# Designing a minibinder against a SnoaL-like protein

The target is a SnoaL-like domain-containing protein from Myroides.

Target sequence: MSNLELGKQQVIDFHINIQTWFNGTASNKEVLYKAIVNTFDPSFKMTNGDGNSVSYDAFTQWLPTVYGKFPTRQVEVKELKGYATFSHIIVEYIEIQQTEGIRTERESSAVFTLKDQQAIWYNLIERWV

Starting binder: VRRRSRIRSYRLEVNGRRYAVVVNYADDEEDAQVFVVDLDDNGAVYENWRDLPPELREALRRA

The predicted pose of the binder on its target:
């Protein structure tokens, strides 16, 4: 699997995991939490659709507050594309969330590093569509 | 409107120097959010618009 394909797969896997988290349907909550947070670099930083910076610490502290809070939320990604350099993987995609008839779309550009044949989230910039 | 924020991700060569670029352009240029890798400086990163090399900033204005 190419480095770019590893990055695309991580985008897909994360969004499956975060949907399960929102829905509160994990077979083991603590295992799913670790599966999510262990794919992020401790230096991870994102800029969300509202322009606010969110650190790794803020993200990992936010996750427990939303477990099971959106039991019907669907999360999907589409139009994944990008490239890899010698040092990073860059993946663009569209994230769609739908919760009880309310739909949001975010354009996303993610940056990963590579560790042990796994793409690790390093940076994310989002914009509402 | 084209001047509203829009995320761009691409590779750029400026004066023979290669960059991997993620940028969310903003109406106020200094509010642009960037992640840039200098591919000819061992993957060195820039995370702020103000810290970009001047020639790269100019190229991004035209992009």
């Amino acid at each position: 699997m190419s480095n770019l394909e590893l990055g695309k797969q991580q985008v897909i896997d994360f969004h499956i995991n975060i949907q399960t988290w929102f829905n509160g349907t994990a077979s083991n909550k603590e295992v799913l939490y670790k599966a999510i947070v262990n794919t992020f670099d401790p230096s991870f930083k994102m800029t969300n659709g509202d322009g606010n910076s969110v650190s790794y610490d803020a993200f990992t502290q936010w996750l427990p507050t939303v477990y099971g809070k959106f039991p019907t939320r669907q999360v999907e990604v589409k139009e994944l594309k990008g490239y890899a350099t010698f040092s990073h993987i860059i993946v663009e995609y569209i994230e769609i969330q739908q919760t009880e008839g309310i739909r949001t779309e975010r354009e996303s550009s993610a940056v990963f590093t590579l560790k042990d044949q796994q793409a690790i989230w390093y940076n994310l910039i989002e914009r509402w569509v | 409107v084209r001047r509203r924020s829009r995320i761009r991700s691409y590779r750029l060569e400026v004066n023979g120097r290669r960059y991997a670029v993620v940028v969310n352009y903003a109406d106020d240029e200094e509010d642009a959010q960037v992640f840039v890798v200098d591919l000819d400086d061992n993957g060195a990163v820039y995370e702020n618009w103000r810290d970009l090399p001047p020639e790269l900033r100019e190229a991004l204005r035209r992009a």

Nothing here is measured experimentally: all structures and binding effects are computational predictions.

Mutant 1. I7→L and S9→T, both in the binder's first strand, are together computed to be strongly favorable. L7 keeps isoleucine's packing against target I125, E126 and R127 and trades E107 for S108 and S109. T9 still rests against target E92, but its hydrogen bond moves from there to S109. Binder R11 also gains a backbone hydrogen bond to target Y83, and binder Q33 a hydrogen bond to target T47, while some packing is lost elsewhere. The strand probably seats better, though neither mutation can be credited alone. Both are carried forward.

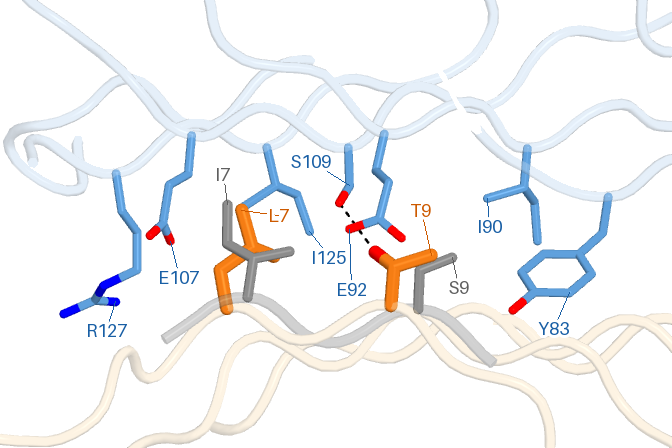
I7→L and S9→T, with old side chains gray, new ones orange, and target residues including E92, S109 and I125 blue. Each close-up shows one of several predicted models, with close polar atoms joined by dashes; the text counts only contacts that most of the models share.

Mutant 2. The loop mutations L39→F and E47→Q are computed to be strongly unfavorable relative to the best design so far. L39 only grazes target residues 83 to 85, whereas E47 packs against and hydrogen-bonds to target Y122. The mutant cannot be placed reliably on the target, so its contacts offer no explanation.

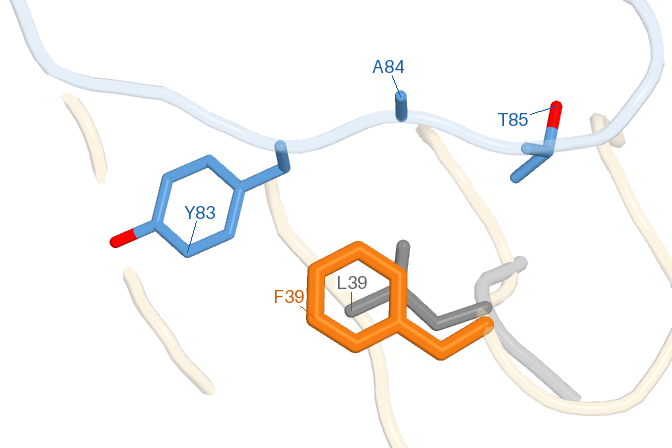
L39→F laid onto the earlier design's pose, near target Y83, A84 and T85.

Mutant 3. With L7→K and A20→W, the outcome is computed to be very unfavorable. Lysine hydrogen-bonds to target S109, which binder T9 no longer does. On the second strand, alanine meets only target Y83, while tryptophan also covers G82, I90 and E92. The binder shifts and loses its backbone bond to target Y83, suggesting that the added contacts displace a better fit.

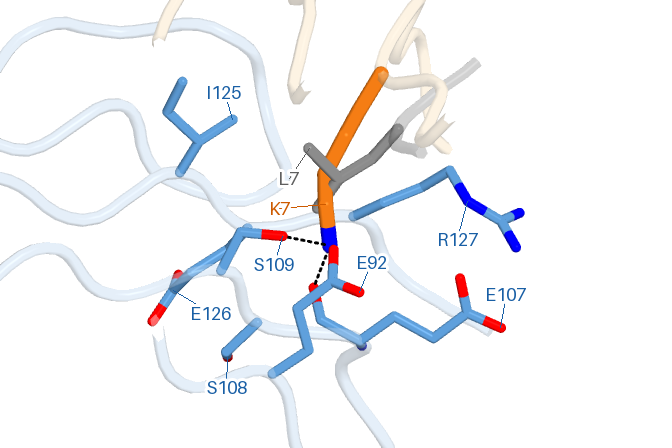
L7→K beside target S109, I125, E126 and R127.

Mutant 4. Pairing the reversion L7→I with D38→L is computed to be highly unfavorable. L7 lies against target S109 and I125, while D38, on the third strand, hardly reaches target T85. No dependable binding mode emerges. This fits a preference for leucine at position 7, but losing the aspartate could also be responsible.

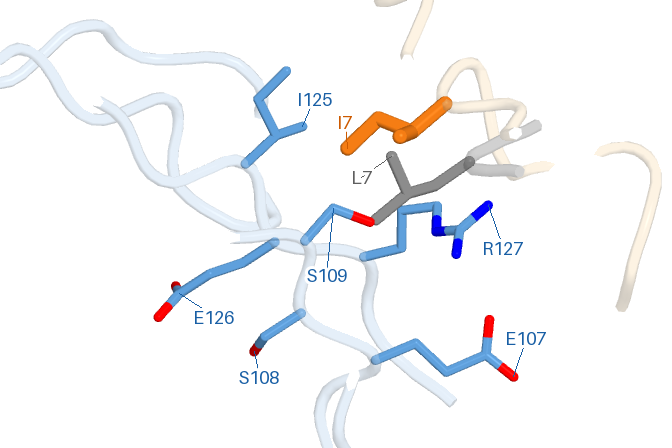
L7→I among target E107, S109, I125 and R127.

Mutant 5. T9→R with N24→V is computed to be strongly unfavorable. The mutations remove the groups that hydrogen-bond to target S109 and R127, respectively, and the binder's placement becomes uncertain. Arginine might pair with target E92 in principle, but may be too long for threonine's space.

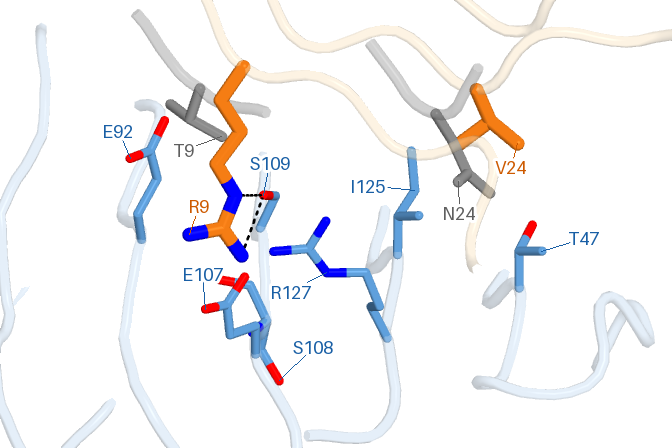
T9→R and N24→V with target E92, S109, I125 and R127.

Mutant 6. The combination of R6→I and N24→D is computed to be very unfavorable. Isoleucine removes a positive charge close to target R127, but scarcely touches the residue that R6 packs against. Aspartate stays against target I125 yet lacks asparagine's hydrogen bond to R127, despite its complementary charge. Binder L7 loses some packing too. These losses may outweigh any electrostatic gain.

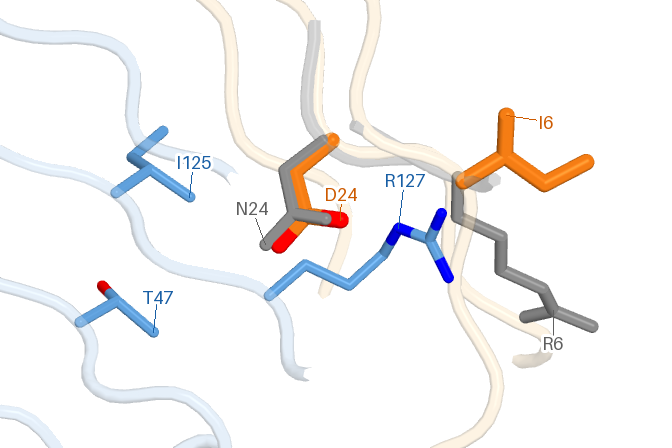
N24→D and R6→I near target T47, I125 and R127.

Mutant 7. Introducing tyrosines through N24→Y and D38→Y is computed to be highly unfavorable. The prediction settles on no trustworthy complex. An aromatic ring may crowd the spot where N24 meets target I125 and R127, although the change near target T85 could contribute.

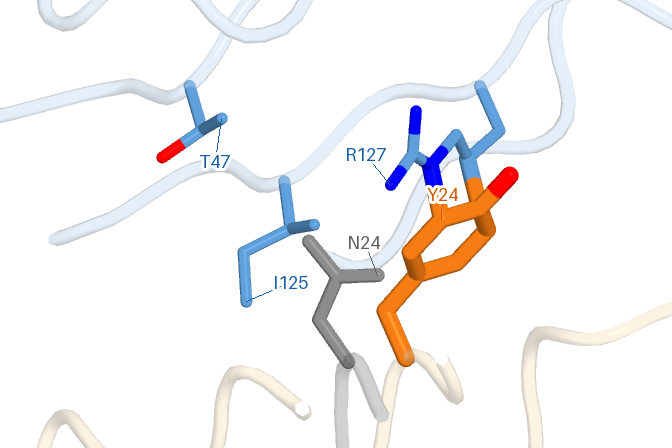
N24→Y beside target T47, I125 and R127.

Mutant 8. T9→L and V22→I are together computed to be unfavorable. Leucine packs against target Y83, I90 and E92 but has no hydroxyl to offer S109. On the second strand, I22 keeps valine's contacts with target I90 and S109. Binder Y25 gains a backbone bond to target R127, while the one to target Y83 disappears. The extra hydrophobic contact apparently fails to repay these losses.

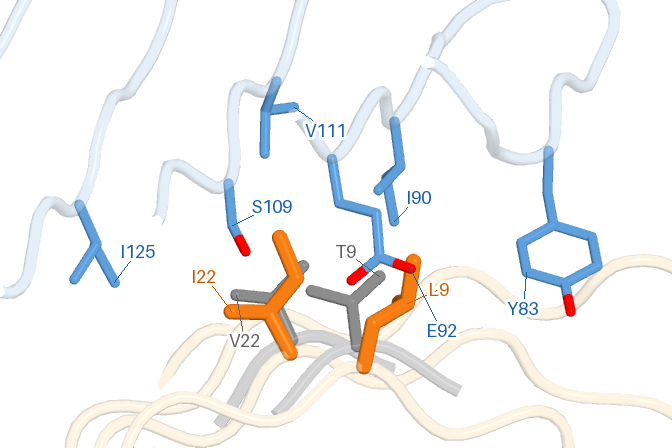
T9→L and V22→I with target Y83, I90, E92 and S109.

Mutant 9. For A20→R with V22→Q, the effect is computed to be strongly unfavorable. Small nonpolar side chains facing target Y83 and I90 become longer and polar, and the binder finds no convincing position. Burying polar groups against this largely hydrophobic patch is a plausible cost.

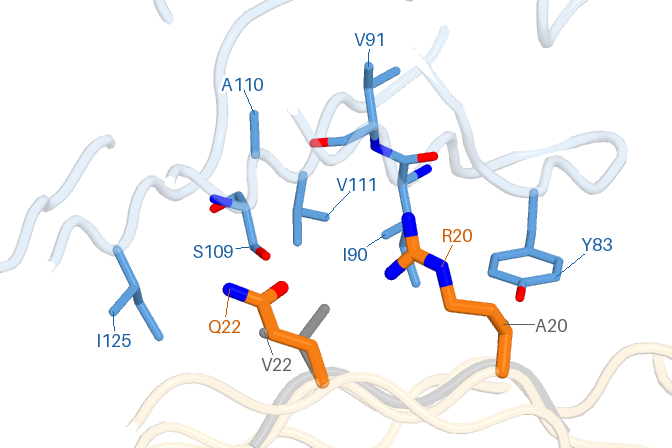
A20→R and V22→Q laid onto the earlier design's pose, near target Y83, I90 and S109.

Mutant 10. A20→E plus G43→R is computed to be very unfavorable. The bound arrangement is unresolved. Glutamate may put charge where alanine fits against target Y83, and replacing G43, which only brushes target S87, may restrict the binder's loop.

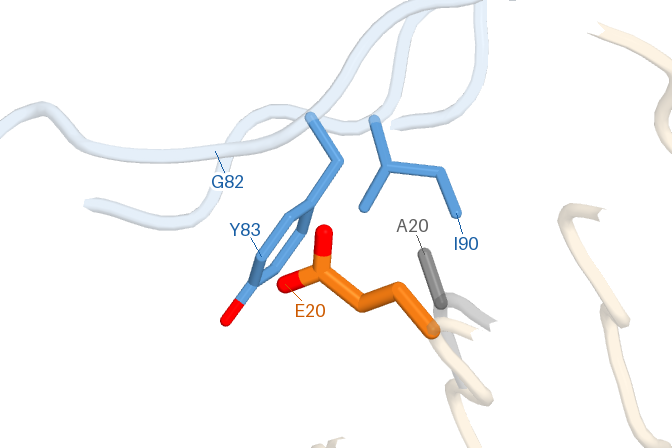
A20→E laid onto the earlier design's pose, beside target G82, Y83 and I90.

Mutant 11. Together, N24→G and L39→K are computed to be highly unfavorable. Glycine removes the side chain that meets target I125 and R127 and may loosen the second strand, while lysine adds charge to a loop near target T85. Without a reliable model of the complex, the cause stays open.

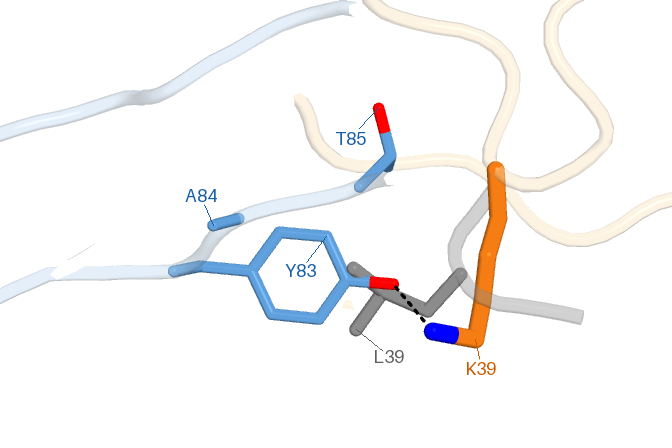
L39→K near target Y83, A84 and T85.

Mutant 12. The pair Y10→W and A20→M is computed to be strongly unfavorable. Either ring at position 10 only skims target Y83. Methionine extends alanine's contact with target Y83 to T85 and I90, but the binder's hydrogen bonds to target Y83 and T47 vanish. As with tryptophan, bulk at position 20 may disturb the neighboring strand's fit.

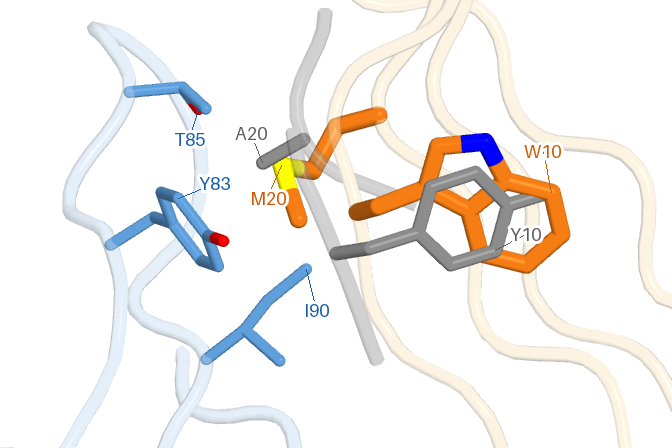
A20→M and Y10→W with target Y83, T85 and I90.

Mutant 13. When R6→Q accompanies L39→V, the result is computed to be very unfavorable. Valine gains packing against target T85, while glutamine gives up arginine's packing against target R127. Binder S5 gains a backbone bond to target R127, but the hydrogen bonds to target S109 and Y83 are lost, which may matter more than relieving charge repulsion.

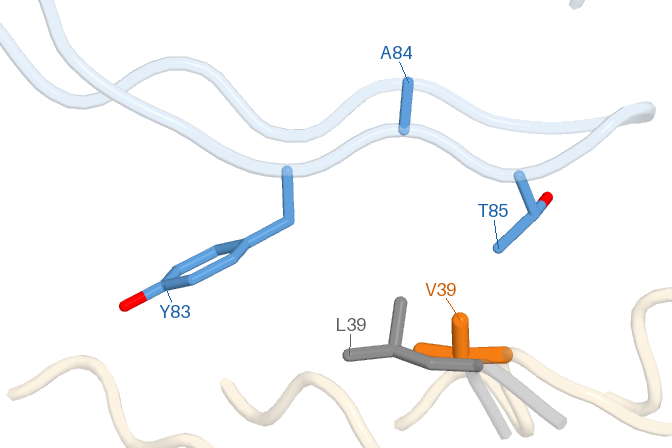
L39→V beside target Y83, A84 and T85.

Mutant 14. F35→V with V45→L is computed to be highly unfavorable. On the third strand, F35 spans target H88, V111 and Y122, and binder loop residue V45 also meets H88. The mutant has no well-defined placement. Valine probably cannot cover the ring's surface, though the larger residue at 45 may also interfere.

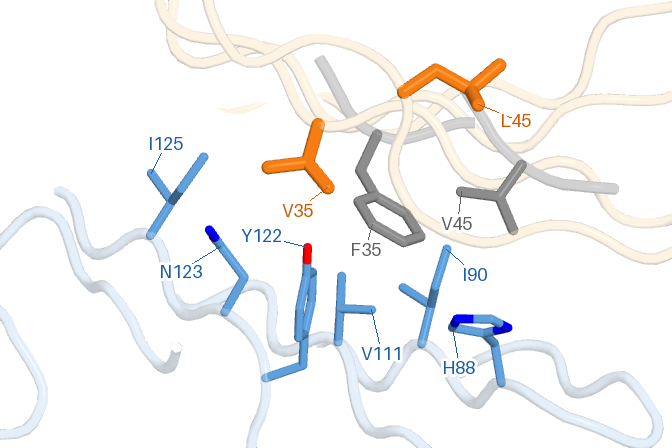
F35→V and V45→L among target H88, V111 and Y122.

Mutant 15. Combining V22→E and L39→I is computed to be strongly unfavorable. No credible complex results. Because L39 makes only glancing contact, the likelier cause is a carboxylate where valine lies against target I90 and S109. Mutant 1 remains the best design so far.

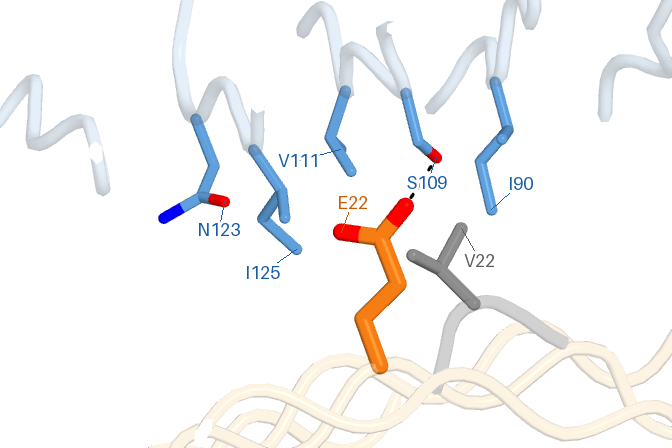
V22→E near target I90, S109 and V111.

Mutant 16. R11→E with N48→S is computed to be favorable. Glutamate preserves arginine's packing and backbone hydrogen bond with target Y83, and binder L39 now packs against that tyrosine too. Neither residue at loop position 48 makes lasting contact with the target. The contacts explain little, though the altered charge could contribute. Both mutations are carried forward.

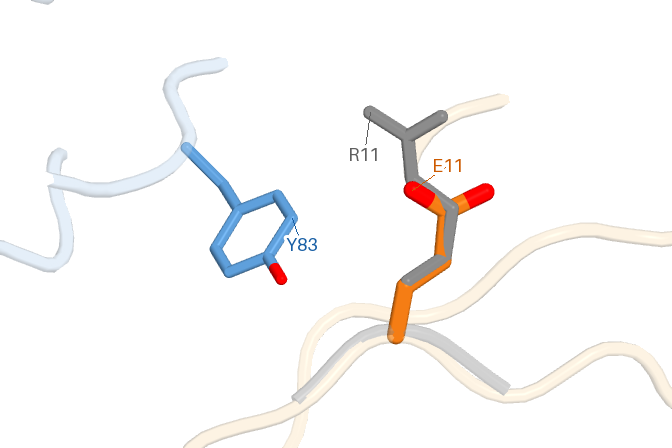
R11→E beside target Y83.

Mutant 17. Against this new best design so far, E11→N and V45→Q are computed to be very unfavorable. Asparagine still touches target Y83, but the backbone bond is gone. Glutamine leaves valine's partner, target H88, to hydrogen-bond with Y122. The binder shifts, with A20 and V22 coming off target Y83 and I90, so the new bond may come at the expense of central packing.

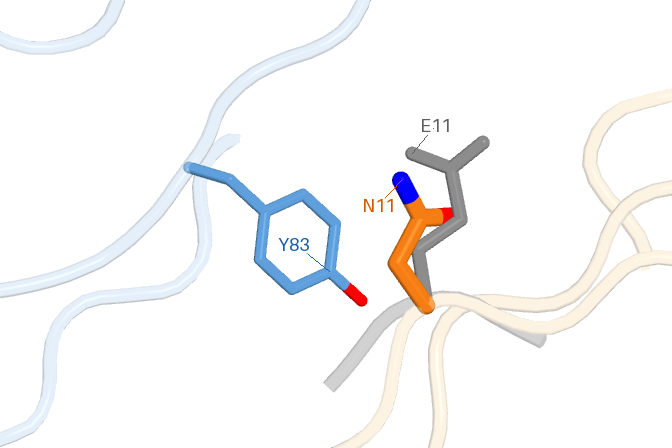
E11→N near target Y83, with the old binder laid onto the new pose.

Mutant 18. The effect of L7→D and F35→M is computed to be strongly unfavorable. Aspartate holds none of leucine's contacts with target S108, S109, I125 and R127, whereas methionine keeps phenylalanine's with target V111 and Y122. That points toward lost hydrophobic packing at position 7, without clearing the methionine.

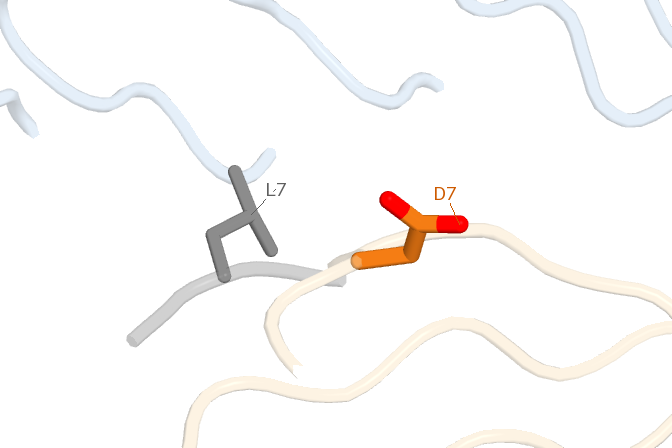
L7→D, with the old binder laid onto the new pose and no target residue close enough to draw.

The best design overall is mutant 16, carrying I7→L, S9→T, R11→E and N48→S. It is computed to be strongly favorable relative to the start, and its interface is predicted with confidence.

Final binder: VRRRSRLRTYELEVNGRRYAVVVNYADDEEDAQVFVVDLDDNGAVYESWRDLPPELREALRRA

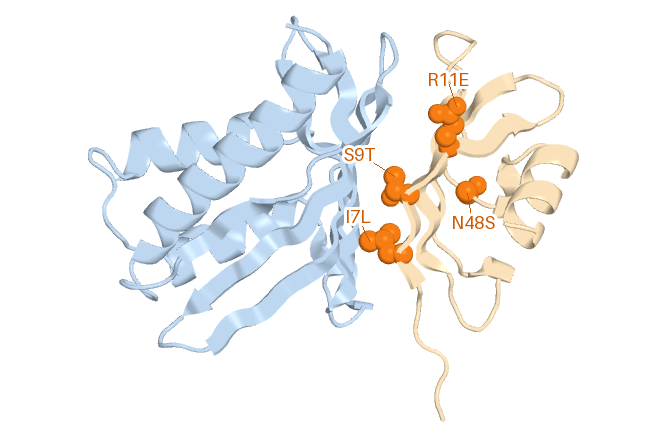
The final complex, with the target pale blue, the binder pale orange, and side chains that differ from the start as orange spheres.

Against this target, the predictions favor a sheet with a compact, largely nonpolar face. On the binder's first strand, they favor leucine at 7 against target S109 and I125, threonine at 9 with its hydroxyl directed to target S109, and a backbone hydrogen bond from position 11 to target Y83, which both glutamate and arginine support. On the second, they favor small, nonpolar A20 and V22 against target Y83 and I90, with asparagine at 24 beside target I125. Beyond these, the favored design keeps polar Q33 and E47 bonded to target T47 and Y122, aromatic F35 against target V111 and Y122, and nonpolar V45 against target H88.

The predictions disfavor charge at binder positions 7, 20 and 22, bulk at 9, 20 and 24, and replacing R6 merely because it sits near a like charge. Since the mutations come in pairs, these preferences are inferences. More broadly, added contacts tend not to improve predicted binding when they cost the hydrogen bonds to target Y83 or S109.